# Mutating a nanobody against the self-protective colicin-like immunity protein

The target was the self-protective colicin-like immunity protein: MSTITNGKLEDYAFLSNLYIDESYPKPLVCRAKAILDRLCLQLETNPPADLQEFYKRTHAATLEFNDLEEDFEEQGCEIDSTARENILSDLLTIAKAYGYPNADPEELISPREW

The starting nanobody, numbered sequentially along its chain, was: QVQLVETGGGLVQPGGSLRLSCTASGFTISGFTMNWVRQAPGKGLEWLSGIIGPGGFAYYADSVKGRFTISRDNAKNTLYLQMNSLQPDDTAVYFCAKGGIGLSSLGRSPKDKIYWGQGTQVTVSS

In silico complex, binder last:
């Protein structure tokens, strides 16, 4: 599996607030981090042509988070407001890193069920 | 208990400026999206600006972009709205809110609870 090469993200830790919070199981947080890692790798290997294509990529990642929330619920937790804030902040960081600093926060995660 | 208290409203002449404050208690504002929303007489809620908790990304409605600036002081647990070039159409009760991402997303999830302040009146009149 390739690693992210964008220098703006080289020292950036995805979902750091979730990782340090014991109310979120570490295996689930690691799976959530992987969603964001795959998004970044997709953006690097197949750059979007414009903002609308960029949104399609974050929507796909959001659908993966929808699926992952079922696993959170099975373990007695959820993607709550604290988790949503961290996911959104990381998506905005990704947007800036890949050339979309004006991405709309609501659109980034519009198909969410969390 | 989560509480939000807005201050800084008042009467101002067209072209003037005001800075609104929202002091939060019961939570740390840097961890959550905070919003400013207003309600003009006889109208619905209008979302103005938000600041994302982690990372502090600020974003604005087109109607106030360039005139209003959202900011926060994490040490004082206080959210601000700097309003410049005020016009009579800016007359409203201004609320701060914890949670949501813009007005259309406020209250979308039953897992989200939106907390509102009492509001502060801003009147722009000559």
């Amino acid at each position: 599996m390739s690693t992210i090469t964008n220098g703006k993200l080289e020292d950036y830790a995805f979902l750091s607030n979730l990782y340090i919070d014991e109310s979120y199981p570490k295996p689930l947080v690691c799976r959530a981090k992987a969603i964001l890692d795959r998004l970044c790798l997709q953006l690097e290997t197949n750059p979007p042509a414009d903002l609308q294509e960029f949104y399609k990529r974050t929507h796909a990642a959001t659908l993966e988070f929808n699926d992952l929330e079922e696993d959170f619920e099975e373990q007695g937790c959820e993607i709550d407001s604290t988790a949503r804030e961290n996911i959104l902040s990381d998506l905005l960081t990704i947007a800036k890193a890949y050339g979309y600093p004006n991405a709309d926060p609501e659109e980034l995660i519009s198909p969410r069920e969390w | 208990q989560v509480q939000l208290v807005e201050t800084g409203g008042g009467l101002v002449q067209p072209g003037g400026s005001l800075r609104l404050s929202c002091t939060a208690s019961g939570f740390t504002i840097s961890g959550f999206t905070m919003n400013w929303v207003r309600q003009a007489p006889g109208k619905g809620l209008e979302w103005l600006s938000g600041i994302i908790g982690p990372g502090g990304f600020a974003y604005y409605a087109d109607s106030v972009k360039g005139r209003f600036t959202i900011s926060r002081d994490n040490a004082k647990n206080t959210l601000y709205l700097q309003m410049n070039s005020l016009q009579p159409d800016d007359t409203a009760v201004y609320f701060c809110a914890k949670g949501g991402i813009g007005l259309s997303s406020l209250g979308r999830s039953p897992k989200d609870k939106i907390y509102w302040g009492q509001g502060t009146q801003v009147t722009v009149s000559s």

All structures and binding effects described here were inferred by computation, not measured.

Trial 1. G31V+F57D left predicted binding about the same. In CDR2, F57 had rested against target L92 and K96, whereas aspartate formed a salt bridge with K96. In CDR1, V31 only grazed the target, and binder I52 lost its contact with target S89. The new charge pair may have offset the lost packing. The starting sequence remained the working design.

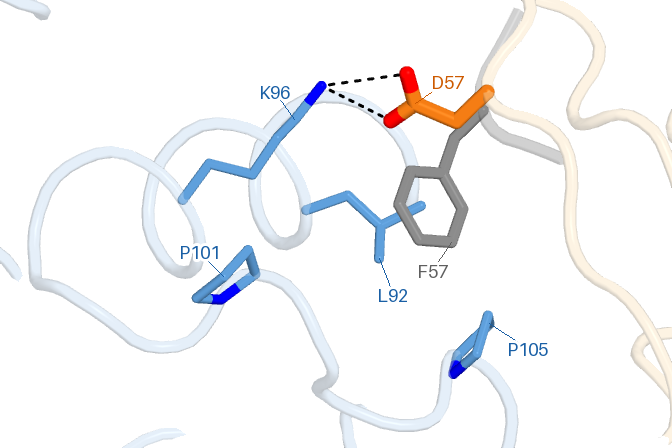
F57D beside target L92, K96, P101 and P105, with the old side chain in gray, the new one in orange and target residues in blue. The close-ups each come from a single predicted structure, whose polar contacts are dashed; the text counts only contacts that most of the models share.

Trial 2. G102S was favored by the calculation and entered the working design. The CDR3 glycine had scarcely reached target E106, but serine packed against it, plausibly filling a small gap. Elsewhere, binder K111 gained contact with target W114, while binder I52 lost contact with target S89.

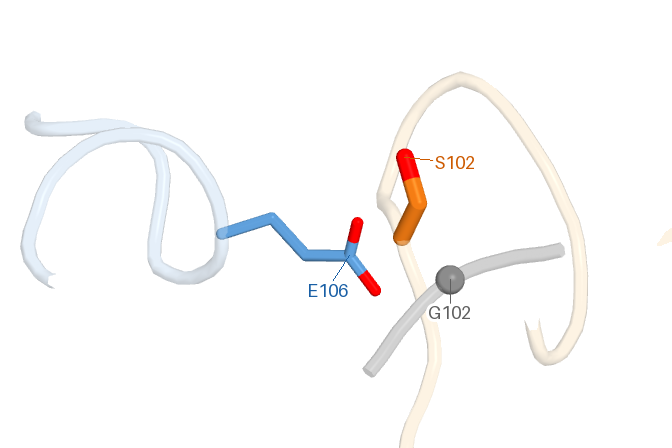
G102S beside target E106.

Trial 3. G55E made the modelled interaction much weaker and was set aside. The backbone of G55, in CDR2, had hydrogen-bonded to target S89. Glycine allows backbone shapes that other residues resist, so the loop may have been disturbed in this particular sequence, but the variant gave no reliable complex to inspect.

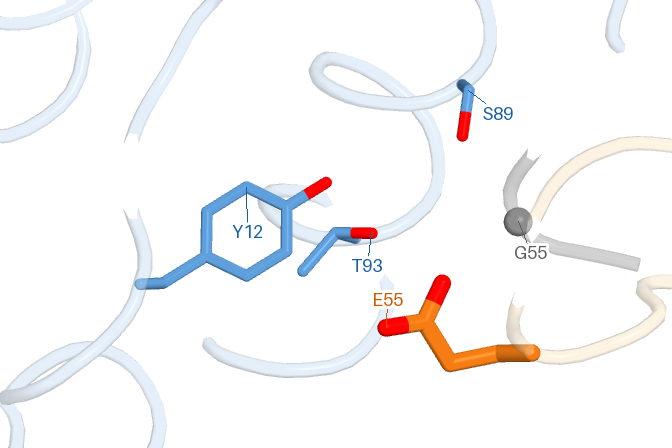
G55E with target Y12, S89 and T93.

Trial 4. L103F+D112N was strongly disfavored by the calculation and dropped. In CDR3, L103 had made no consistent target contact, while D112 had formed a salt bridge with target R84. The variant could not be placed with confidence. Either the lost charge or the bulkier ring could have been responsible.

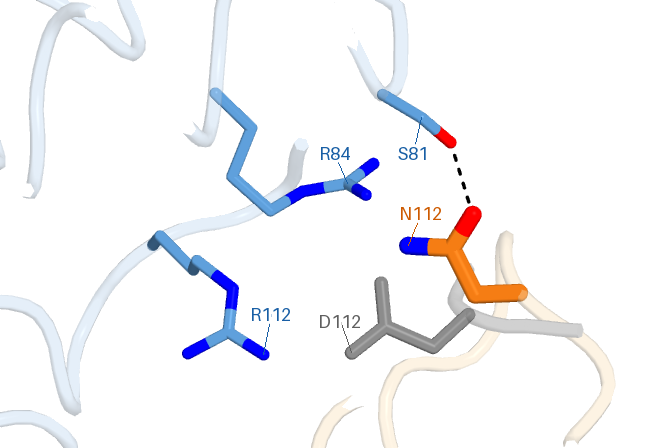
D112N with target S81, R84 and R112.

Trial 5. With S109H, predicted binding was stronger, and the mutation was kept. This CDR3 serine had only brushed target R112 and W114. Histidine packed against target R112 and hydrogen-bonded to its backbone, suggesting that a larger polar side chain could span a distance that serine could not.

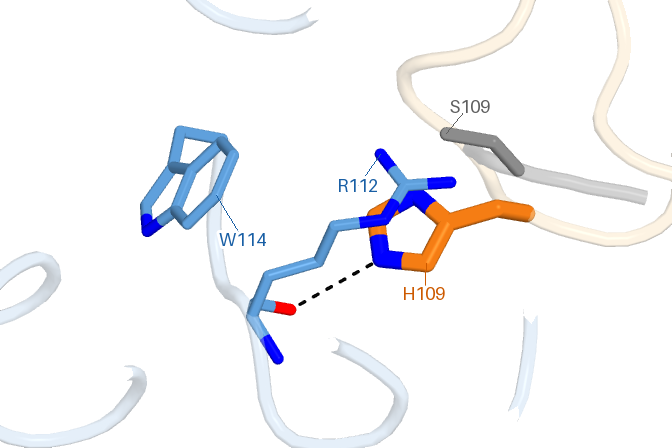
S109H near target R112 and W114.

Trial 6. P54Y greatly weakened predicted binding and was discarded. The CDR2 proline had lain against target E85 and N86. Tyrosine kept both contacts, reached target N17 and made a backbone hydrogen bond to target S89. Binder G55 lost its own bond to S89, while binder G53 gained one to target E85. These contacts did not explain so large a penalty, which may have come from losing proline's hold on the loop's shape.

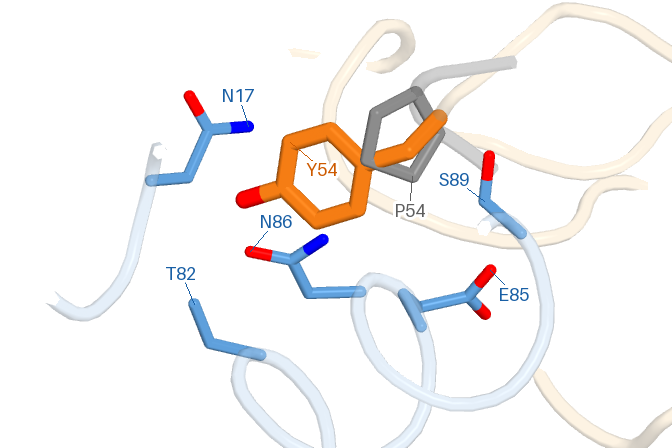
P54Y among target N17, T82, E85, N86 and S89.

Trial 7. The calculation strongly disfavored Y59V+K111Q, so the working design stood. Binder Y59 had packed against target P105. Binder K111 had lain along target E113 and W114 and made a backbone hydrogen bond to target R84. No dependable binding arrangement emerged. Valine lacks tyrosine's broad ring and glutamine lacks lysine's charge, and either loss could have mattered.

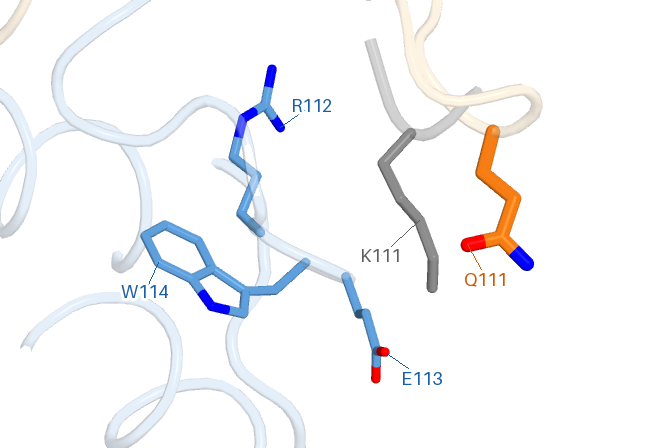
K111Q, overlaid on the earlier design's pose, with target R112, E113 and W114.

Trial 8. With I101E+K111N, the modelled interaction got much weaker, and neither mutation was kept. In CDR3, I101 had nestled against target L88, P105 and E106, a partly hydrophobic, partly acidic patch likely to resist glutamate. However, the variant's placement was uncertain, and shortening binder K111 may also have cost its packing against target E113 and W114.

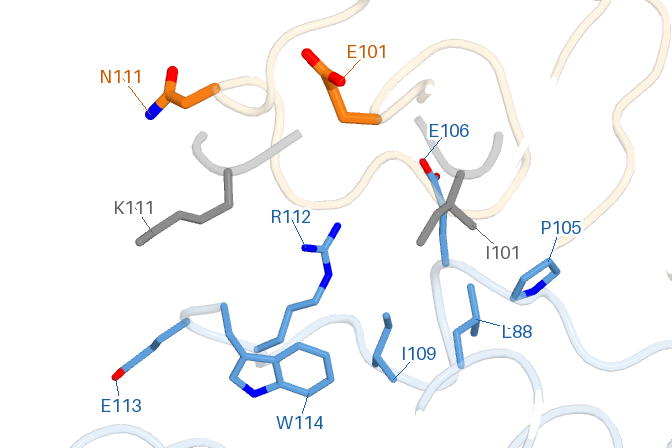
I101E+K111N, overlaid on the earlier design's pose, with target L88, P105, E106, I109, R112, E113 and W114.

Trial 9. F32L+S105R gave far weaker predicted binding and was dropped. The CDR1 ring of F32 had covered target S81, T82 and E85, but leucine reached only E85. In CDR3, S105 had just touched target E106, whereas arginine packed against it and formed a salt bridge with target D104. Lost aromatic coverage may have outweighed that gain, although arginine could have carried its own cost.

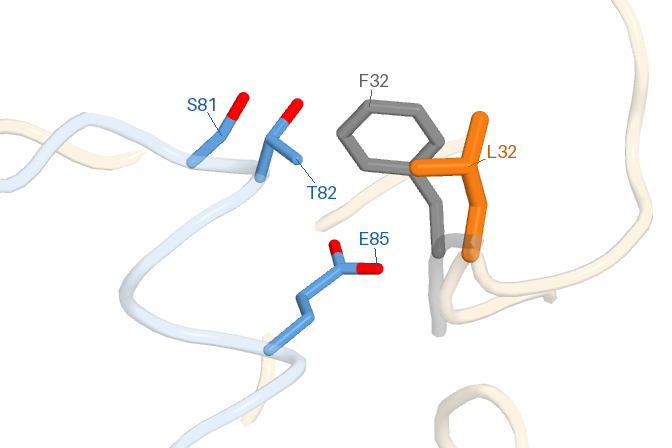
F32L against target S81, T82 and E85.

Trial 10. I52N+S104N was heavily disfavored by the calculation and not retained. In CDR2, I52 had contacted target L88 and L92, and asparagine kept only L92. Binder S104 had lacked a stable partner, while N104 hydrogen-bonded to target D104. That bond perhaps could not repay the cost of placing a polar amide against the target's leucines.

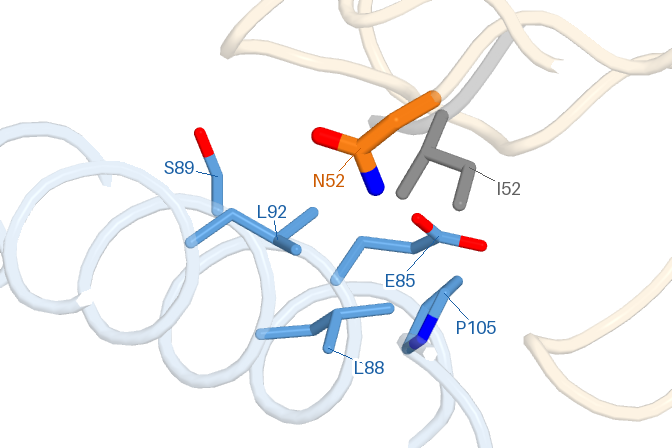
I52N among target E85, L88, S89, L92 and P105.

Trial 11. P54S made the modelled interaction far weaker, and proline stayed. Its ring had packed against target E85 and N86, whereas the serine variant had no convincing placement. A small replacement had now fared poorly, like the large one, which pointed to proline's shape or rigidity more than its size.

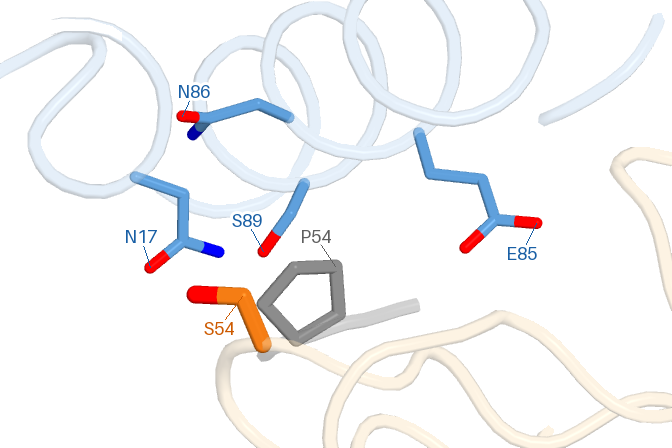
P54S with target N17, E85, N86 and S89.

Trial 12. Predicted binding was much weaker with P54L+F57L, which was discarded. Binder P54 had met target E85 and N86, and binder F57 had spread across target S89, L92 and T93. The new complex was too uncertain to interpret. Since leucine is also hydrophobic, the shape of one or both rings probably mattered, though losing proline alone might have sufficed.

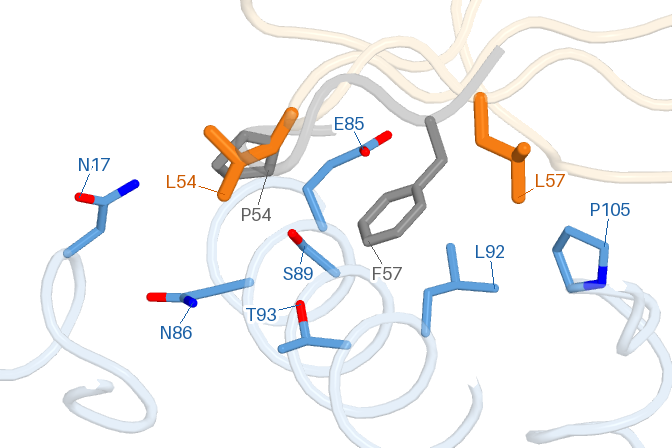
P54L+F57L with target N17, E85, N86, S89, L92, T93 and P105.

Trial 13. F32Y+F57L was strongly disfavored by the calculation and left behind. The binder's two phenylalanines had covered a helical stretch of the target, F32 at S81, T82 and E85, and F57 at S89, L92 and T93. Without a trustworthy model of the variant, a poorly accommodated tyrosine hydroxyl could not be distinguished from lost packing at position 57.

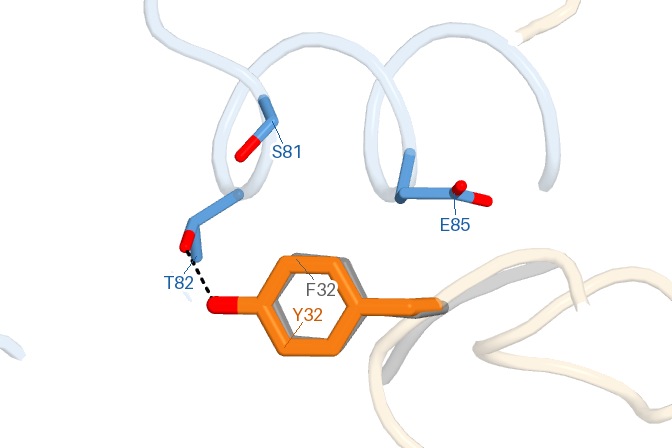
F32Y beside target S81, T82 and E85.

Trial 14. S102H left the modelled interaction essentially unchanged, so the working design kept serine. Binder S102 by now touched target E106 only lightly. Histidine hydrogen-bonded to target D104 and packed against target P105, and binder I101 gained contact with target I109. Why these added contacts brought no advantage was unclear.

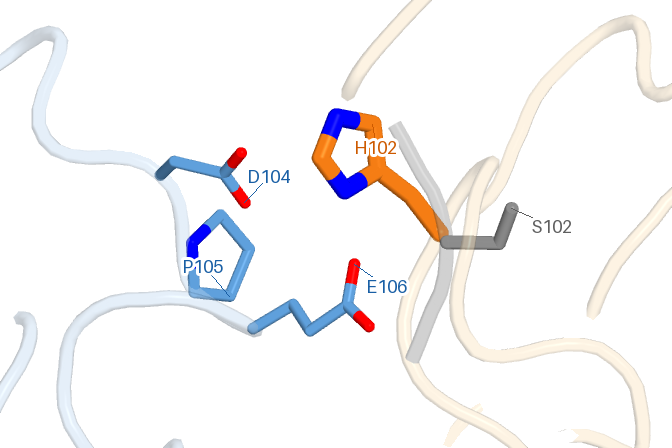
S102H near target D104, P105 and E106.

Trial 15. G53Y sharply weakened predicted binding and was not kept. This CDR2 glycine had made only glancing contact with target E85, and the variant could not be positioned reliably. A residue with little contact can still matter, and here there may have been no room for a ring, or the loop may have needed glycine's backbone freedom.

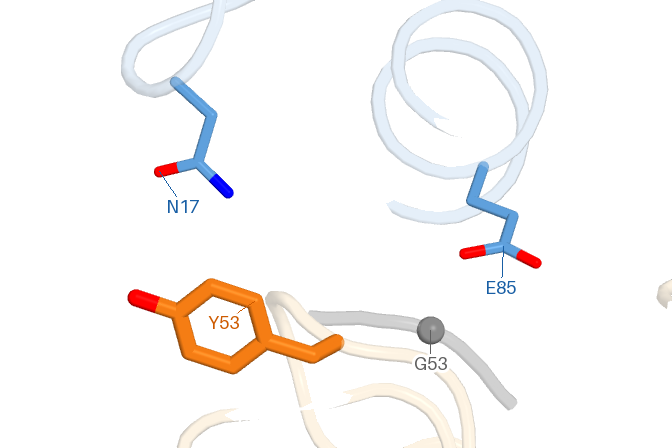
G53Y near target N17 and E85.

Trial 16. With F32V+F57R, the modelled interaction got far weaker, and both phenylalanines stayed. No credible complex was obtained. Valine was probably too short to replace binder F32 across target S81, T82 and E85, while arginine may have poorly suited the surface of target S89, L92 and T93. Neither effect was tested alone.

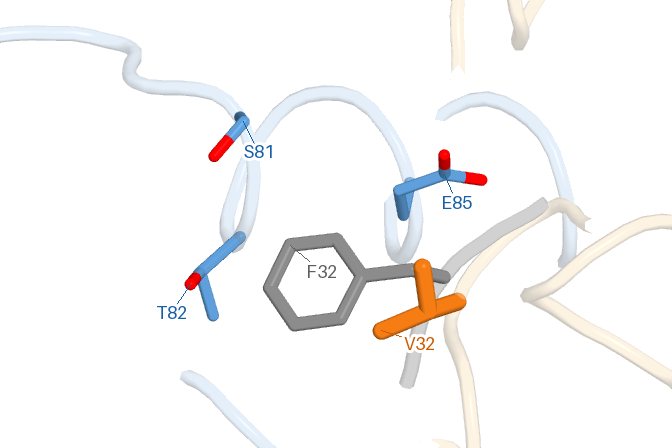
F32V, overlaid on the earlier design's pose, with target S81, T82 and E85.

Trial 17. The calculation favored G31L+S104R, and both mutations joined the working design. Binder G31 had skimmed target E85, and leucine made similarly faint contact with target N17 and E85. Binder S104 had no lasting partner, but arginine formed a salt bridge with target D104. Charge pairing on this acidic stretch was the more visible explanation, although leucine's share was not isolated.

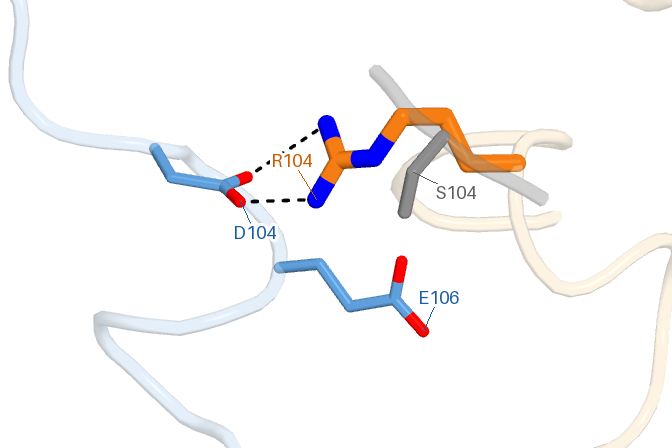
S104R beside target D104 and E106.

Trial 18. I52N+H109E led to much weaker predicted binding and was dropped. Binder I52 had packed against target L88, L92 and P105, and asparagine again held only L92. Binder E109 lost the packing and backbone bond that histidine had made with target R112. New links, a backbone hydrogen bond from binder G53 to target E85 and a salt bridge from binder K111 to target E69, apparently did not compensate.

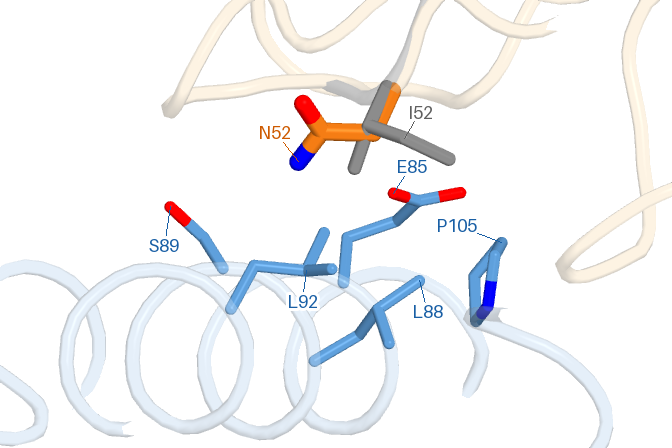
I52N with target E85, L88, S89, L92 and P105.

Trial 19. L31N+G55E made the modelled interaction stronger and was carried forward. Binder N31 hydrogen-bonded to target N17, which leucine had only grazed. Binder E55 packed against target T93 in place of glycine's backbone bond to target S89. Binder F57 gained target K96, while binder P54 lost target E85 and S89, and binder I101 lost target P105. G55E alone had been strongly disfavored in trial 3, so its effect seemed to depend on context, supplied perhaps by N31 or by the intervening S109H and S104R.

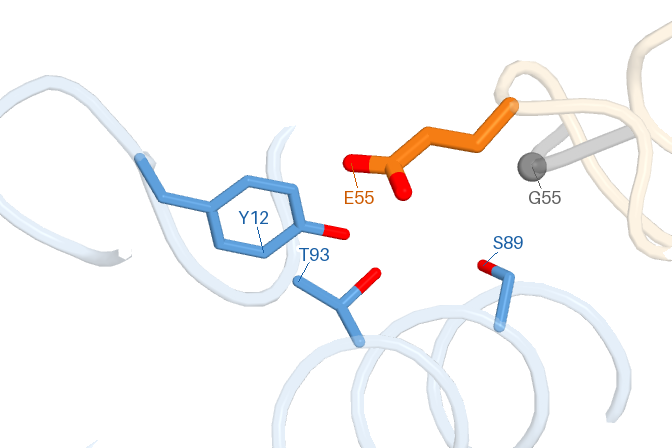
G55E beside target Y12, S89 and T93.

The best design overall came from trial 19 and differed from the start by G31N+G55E+G102S+S104R+S109H. Its predicted binding was far stronger than that of the starting nanobody, and its interface was modelled with confidence.

Its sequence was: QVQLVETGGGLVQPGGSLRLSCTASGFTISNFTMNWVRQAPGKGLEWLSGIIGPEGFAYYADSVKGRFTISRDNAKNTLYLQMNSLQPDDTAVYFCAKGGISLRSLGRHPKDKIYWGQGTQVTVSS

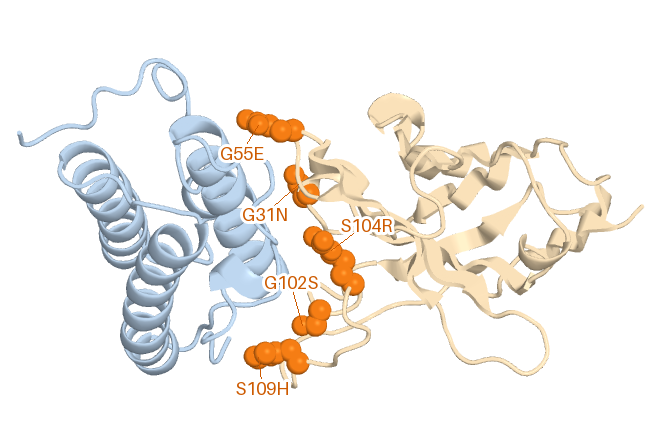
The whole final complex, with the target in pale blue, the binder in pale orange and side chains that differ from the start as orange spheres.

Along the target's helical surface from S81 to K96, the predictions favored aromatic and hydrophobic side chains. Binder F32 covered target S81, T82 and E85, binder I52 met target L88, L92 and nearby P105, and binder F57 lay against target L92 and K96. Binder I101 packed against target R84, L88 and I109, and binder Y59 against target P105. Polar residues complemented this packing, with binder T33 hydrogen-bonding to target E85 and binder N31 to target N17.

Around the target's acidic D104 and E106, the calculation favored hydrogen-bond donors and a well-placed positive charge, supplied by binder S102, S105 and R104. Near the end of the target chain, it favored binder H109 against target R112, with binder D112 pairing with that same arginine and binder K111 resting on target W114.

The predictions argued against replacing binder P54 or putting a bulky ring at G53. Variants that replaced binder F32 or K111, made I52 or I101 polar, shrank Y59 or neutralized D112 were also strongly disfavored, although all of that evidence came from paired mutations. Glutamate at binder position 55 was favored only in the final sequence context. Above all, the calculation favored adding polar contacts while preserving most of the hydrophobic packing and the G53–P54 segment of CDR2.